The target was an HTH asnC-type domain-containing protein: MAERIKRLQESGVIEAYTVRINPAALGMKLSAWLRIRPVPGQLAVVAEIIRDLPEIAQCDRVTGEDCFIALAHVGSVAELERVIDRIIPFAMTNTAIIQSSPVVARSPLAAVKHRA

The starting antibody Fv, with VH and VL each numbered sequentially, was: VH: QVHLEESGGGLVKPGGSLRLSCVASGFTFSDYDMSWIRQAPGKGLEWLSYIRKDGRTISNADSMKGRFTISRDNARSSLYLQVHSLRVEDTAVYYCARGPSTPRTDPFAYSHWGQGTLVTVSS VL: QSALTQPPSASGTPGQRVTISCSGSSSNARIILVHWYQQLPGTAPKLLIYSNDQRPSGVPDRFSGSRSGTSASLAISGLRSEDEADYYCAALNIRSWQGVFGTGTKVTVL

Co-folded model of the target and the binder:
Amino acid sequence: MAERIKRLQESGVIEAYTVRINPAALGMKLSAWLRIRPVPGQLAVVAEIIRDLPEIAQCDRVTGEDCFIALAHVGSVAELERVIDRIIPFAMTNTAIIQSSPVVARSPLAAVKHRA
Amino acid sequence: QVHLEESGGGLVKPGGSLRLSCVASGFTFSDYDMSWIRQAPGKGLEWLSYIRKDGRTISNADSMKGRFTISRDNARSSLYLQVHSLRVEDTAVYYCARGPSTPRTDPFAYSHWGQGTLVTVSS
Amino acid sequence: QSALTQPPSASGTPGQRVTISCSGSSSNARIILVHWYQQLPGTAPKLLIYSNDQRPSGVPDRFSGSRSGTSASLAISGLRSEDEADYYCAALNIRSWQGVFGTGTKVTVL
């Protein structure tokens, strides 16, 4: 077992050991997905703003509409508004408040069992 | 026609206080972010403070900490700068400035300026 | 709170091209959008260029801006006597959400 885990780390299959943090336990009782579409020519400034926002737990640039999809955790609607207010001088935004999470982030290993 | 008019400057002794005002006309004041900038005689421009159109966000230069307070009254189309504990080095023309008319543009790109109000701090 | 660095002066003869540089300190290394202002003697500043290279309505096309790396540049082509003024660059520090101005450049038309 230990030798097999070591091989997976050395090959890069296992990137790190970490913990999952419950945002609600930190007082961040509101979570949202932000769809962020920078105005043409402002993609770099929007990316830099997002990098400097600690409320953003994850952000990916996605294909199609040339936009970012970001996950925010905040303690209130007012805090979420302040996050959005840093972005909207440079981008269109659409906010979806998370009501529940039927699947939380999990290991992709479950999907490996079902592939042909 | 966009117009910004500063007032409330004047001669004041060191340690004194003033309240600067900027009255806006010719546009919907509540749609725009505002800033104060000053210029000492013969010197360059110095950014002082910013306030978001709805007043929710304020940002200040480090040199202002604890002495200057920006505020706005959207019902009166007015921007204010309360200045305390004035020093001789605060002698300057104080400008109010408005962000751009173009949507989705850096609010620190000041498209319109007032003509300024002179504050002289002298013992 | 370091000012952006500009040369203190620049000069040219009528019809020539004058350029003015603007660079950040180490604390302002992430200058992404730069704005330029003209200040004629005894007047309030006027916006010439915003967001690196955008020209407001009413500004002649002989004024142009550009950005490369950590530096920005204002160019005045076809220099005229009425261009004799002080010129300032400006930027937003996106980390602190604070404005910053350059040290200023006096342009003289010879």

Every structure here, and every verdict on binding, was computed rather than measured.

The first step combined VH Arg104Pro/VL Ile94Tyr. Arg104 had rested against the target's Val39, Ala91 and Met92 and hydrogen-bonded to Gln42, Ile88 and Ala91, while Ile94 had touched target Glu48, Ile49 and Arg86. Predicted affinity increased, and this became the parent sequence. The binder shifted, setting Pro104 against target Gln42 and Phe90, and Tyr94 against target Ile49 and Phe90. Covering that aromatic ring may have helped, though neither replacement could be credited alone.

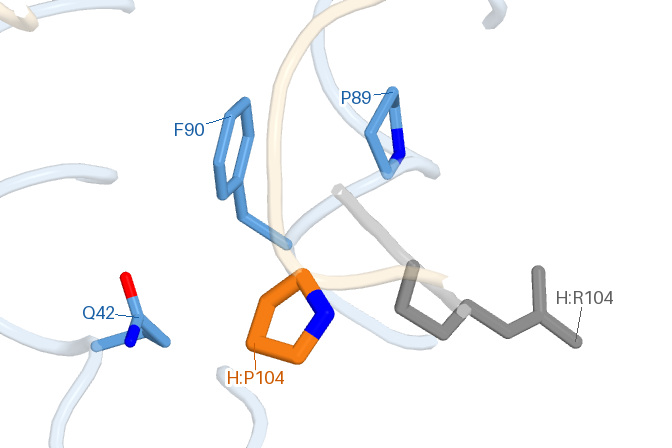
VH Arg104Pro near target Gln42, Pro89 and Phe90, with the old side chain overlaid in gray, the new one in orange and target residues in blue. In every panel, a dashed line is a polar contact in that particular model; the description keeps to bonds found in a majority of the models.

Next came VH Pro103Asn with VL Ile31Arg/Arg95Phe/Ser96His. Pro103 had leaned on target Pro89, and Arg95 had met target Pro54 and Arg86; the other two had no stable contact. Relative to the parent sequence, the modelled interaction became far weaker. No reliable bound structure emerged, leaving the cause unclear.

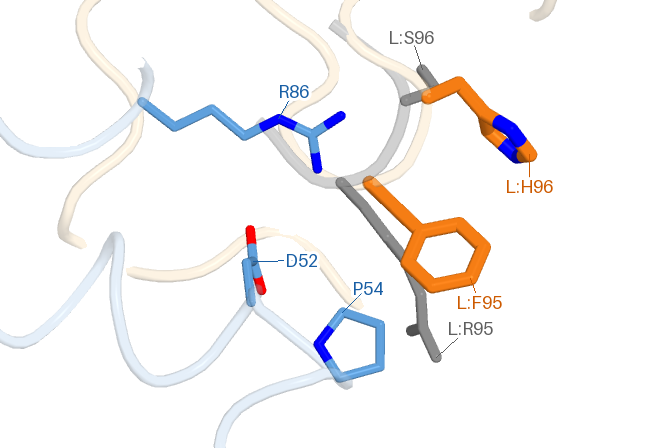
VL Arg95Phe/Ser96His, overlaid on the earlier pose beside target Asp52, Pro54 and Arg86.

VL Ser51Ile changed a CDR-L2 serine that had no lasting contact with the target. Predicted binding worsened sharply. The variant could not be placed with confidence, and the contacts did not explain why isoleucine fared so poorly in this background.

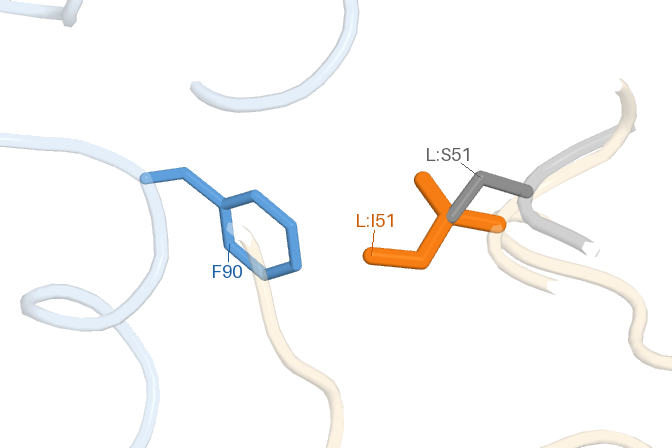
VL Ser51Ile beside target Phe90.

VL Asn28Ser altered a CDR-L1 residue that also lacked a regular target partner. Computed affinity was about maintained, and the parent sequence stayed. Serine found no partner either, which probably explained the indifference.

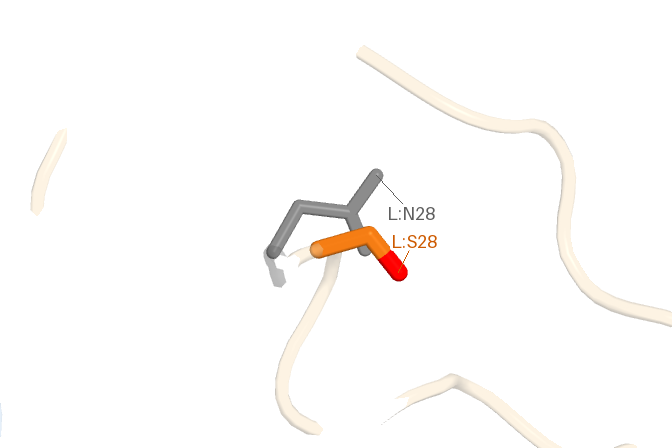
VL Asn28Ser, with no target residue near enough to draw.

The following step joined VH Arg52Ser/Thr105Pro/Asp106Pro to VL Tyr94Val. Arg52 had formed salt bridges with target Glu81 and Asp85, Thr105 and Asp106 had grazed target Phe90, and Tyr94 had lain against that ring and target Ile49. These replacements made the predicted interaction much weaker than the parent's. There was no dependable pose to inspect, but an unbroken run of prolines from VH 103 to 107 may have distorted CDR-H3.

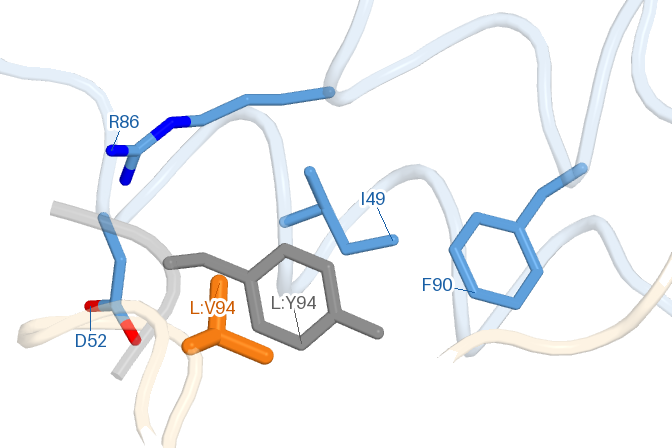
VL Tyr94Val among target Ile49, Asp52, Arg86 and Phe90.

VH Arg56Lys was then tried with VL Tyr94Phe/Arg95Leu/Ser96Leu. On the target, Arg56 had paired with Glu81, Tyr94 had covered Ile49 and Phe90, and Arg95 had reached Pro54 and Arg86, while Ser96 had no firm contact. Modelled binding worsened. Phe94 kept the tyrosine's contacts, but Lys56 lost the salt bridge, and Leu95 lost the backbone hydrogen bond to target Arg86. Either missing polar link could have contributed.

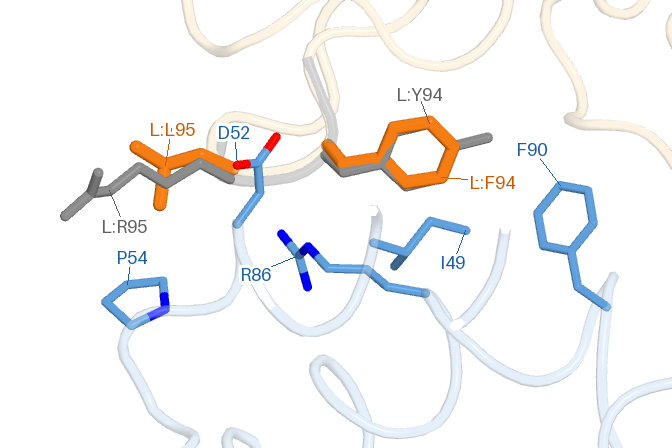
VL Tyr94Phe/Arg95Leu with target Ile49, Asp52, Pro54, Arg86 and Phe90.

VL Trp97Gln replaced a CDR-L3 ring that had rested on target Arg86. Predicted affinity stayed about level with the parent sequence, which was kept. Gln97 touched target Arg82 and Arg86, and VL Tyr94 settled against Arg86 too, perhaps offsetting the backbone hydrogen bonds to that residue lost by VL Tyr94 and Arg95.

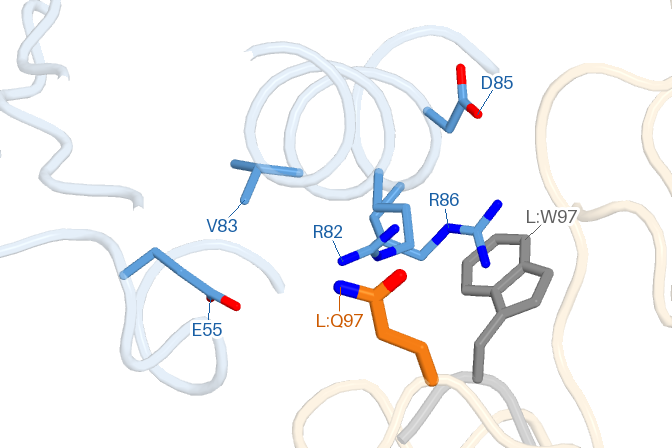
VL Trp97Gln near target Glu55, Arg82, Asp85 and Arg86.

Another step combined VH Arg52His with VL Leu33Val/Ser51Ile/Gly99Ala. Arg52 had bridged to target Glu81 and Asp85, Leu33 had touched target Val45 and Phe90, and neither Ser51 nor Gly99 had consistently reached the target. The computed interaction grew stronger, making this the new parent sequence.

His52 only brushed target Asp85, but VH Arg56 picked up a salt bridge to it. VL Val33, VL Ile51 and VH Asp106 all pressed on target Phe90, and VH Thr105 regained a backbone hydrogen bond to target Pro89 that the first step had broken. Ser51Ile, so damaging alone, was thus accommodated in company. Perhaps the smaller valine made room for it around the ring, although that pairing was never isolated.

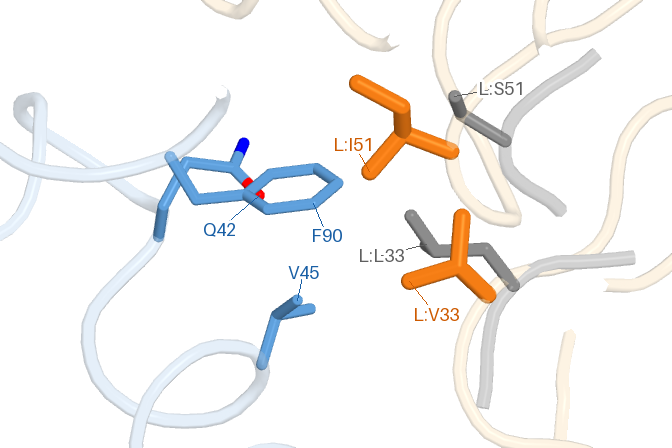
VL Leu33Val/Ser51Ile beside target Gln42, Val45 and Phe90.

VL Arg30His changed a residue that had formed a salt bridge with target Asp52. Predicted binding held, and the replacement was not carried forward. Histidine lay against the same aspartate and hydrogen-bonded to it, apparently a fair substitute for the charge pair, though VL Arg95 lost its backbone bond to target Arg86.

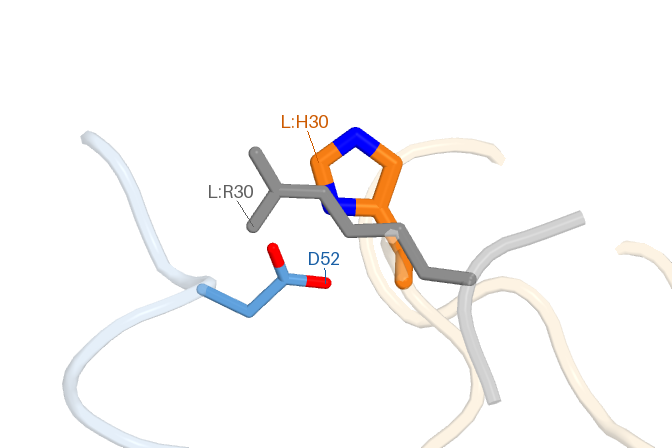
VL Arg30His next to target Asp52.

VL Arg95Asn shortened a residue that had stretched along target Asp52 and Pro54, hydrogen-bonding to the former's backbone. Expected affinity fell far below that of the parent sequence. Asn95 retained only the backbone hydrogen bond to target Arg86, suggesting that arginine's long reach mattered here.

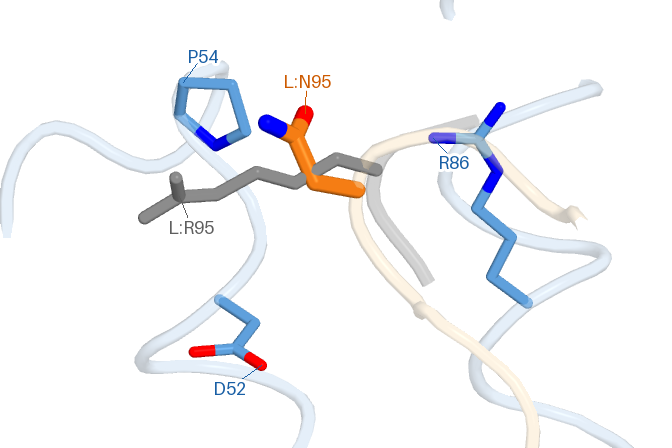
VL Arg95Asn with target Asp52, Pro54 and Arg86.

VH Asp106Gly removed a CDR-H3 side chain that had sat against target Phe90. This made the modelled interaction far weaker, and no trustworthy pose was found. Glycine may have both given up that contact and left the loop too flexible.

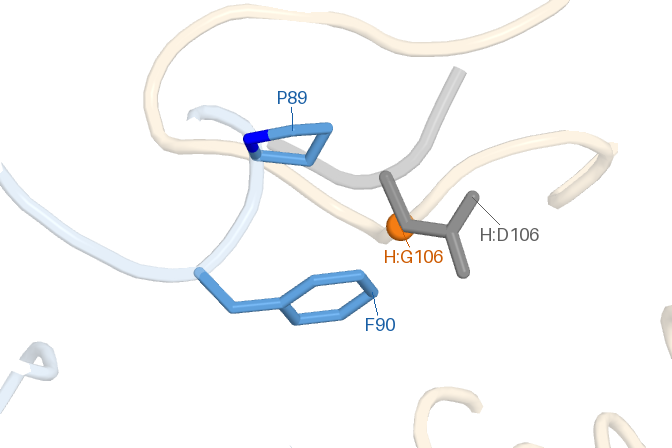
VH Asp106Gly beside target Pro89 and Phe90.

VH Asp106Tyr/VL Ile32Met changed the same aspartate along with an isoleucine that had touched target Glu48, Ile49 and Asp52. Computed binding worsened greatly, again without a convincing complex. The CDR-H3 site might suit a bulky ring no better than glycine, but the methionine could also have been responsible.

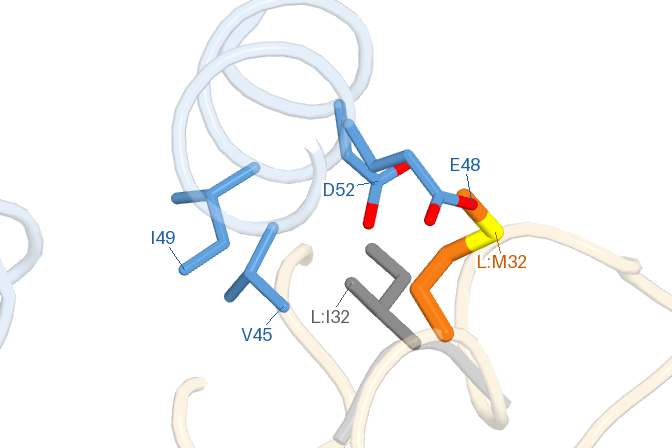
VL Ile32Met, overlaid on the earlier pose near target Val45, Glu48, Ile49 and Asp52.

VL Tyr94Ile restored the starting residue where tyrosine had contacted target Ile49, Phe90 and Arg86. Predicted affinity rose over that of the parent sequence, and the replacement was kept. Ile94 nestled against target Ile49, Leu53 and Arg86 with its backbone hydrogen bond intact, while VL Trp97 gained contact with target Pro89. With other residues now covering target Phe90, a compact, branched side chain probably fitted this hydrophobic spot better.

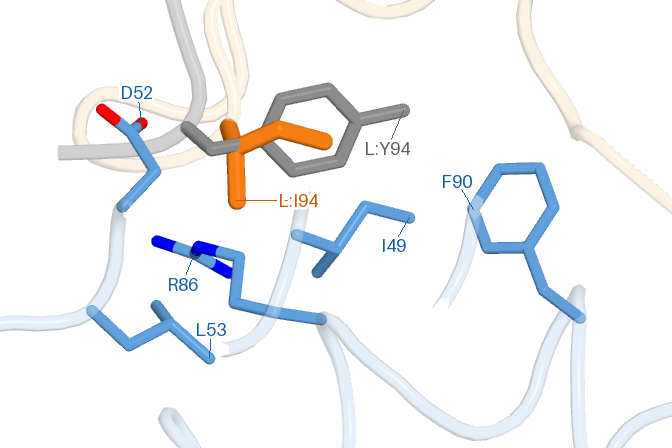
VL Tyr94Ile among target Ile49, Asp52, Leu53, Arg86 and Phe90.

VH Thr105Leu was then combined with VL Ile51Met/Asn52Gly/Leu92Gly. Thr105 had bonded backbone to backbone with target Pro89, and Ile51 had covered target Val45 and Phe90, which Asn52 and Leu92 respectively skimmed. Relative to the parent sequence, the predicted interaction was much weaker. The binder's placement became uncertain, so no single replacement could be blamed, though the new glycines may have loosened their loops.

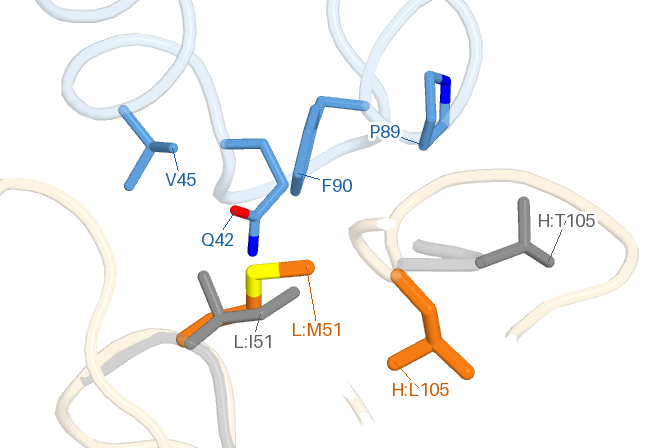
VL Ile51Met/VH Thr105Leu, overlaid on the earlier pose with target Gln42, Val45, Pro89 and Phe90.

The best design overall came from the VL Tyr94Ile step, and differed from the start by VH Arg52His/Arg104Pro and VL Leu33Val/Ser51Ile/Gly99Ala. It was predicted to bind far better than the starting Fv, with moderate confidence in the modelled interface.

Its sequence was: VH: QVHLEESGGGLVKPGGSLRLSCVASGFTFSDYDMSWIRQAPGKGLEWLSYIHKDGRTISNADSMKGRFTISRDNARSSLYLQVHSLRVEDTAVYYCARGPSTPPTDPFAYSHWGQGTLVTVSS VL: QSALTQPPSASGTPGQRVTISCSGSSSNARIIVVHWYQQLPGTAPKLLIYINDQRPSGVPDRFSGSRSGTSASLAISGLRSEDEADYYCAALNIRSWQAVFGTGTKVTVL

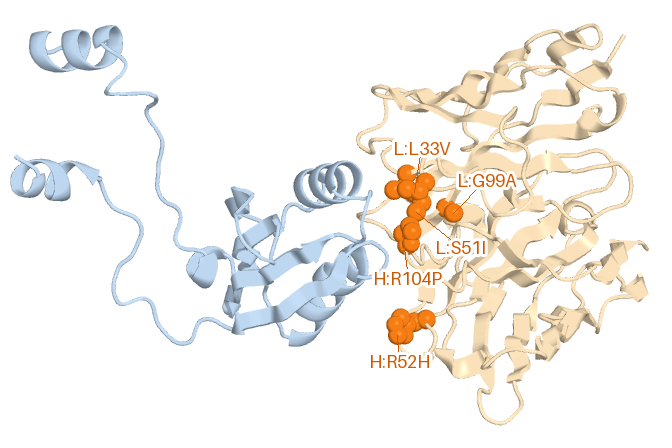
The whole final complex, with the target in pale blue, the binder in pale orange and side chains that differ from the start as orange spheres.

For this target, the predictions favored surrounding Phe90 with modestly sized side chains: aliphatic ones at VL 33 and 51, and aspartate at VH 106. Proline-rich CDR-H3 covered target Val39, Gln42 and Pro89, with a backbone hydrogen bond from VH Thr105. Along the target's stretch from Glu48 to Pro54, the favored design offered branched hydrophobic residues at VL 32 and 94, a long arginine at VL 95 and a salt bridge from framework VL Arg67. VL 28, 30 and 97 each tolerated a polar substitute.

The predictions argued against shortening VL Arg95, stripping VH Asp106 to glycine, or introducing VL Ile51 without its accompanying replacements. Less certainly, since those changes came in groups, they also disfavored further prolines at VH 105 and 106 and glycines at VL 52 and 92.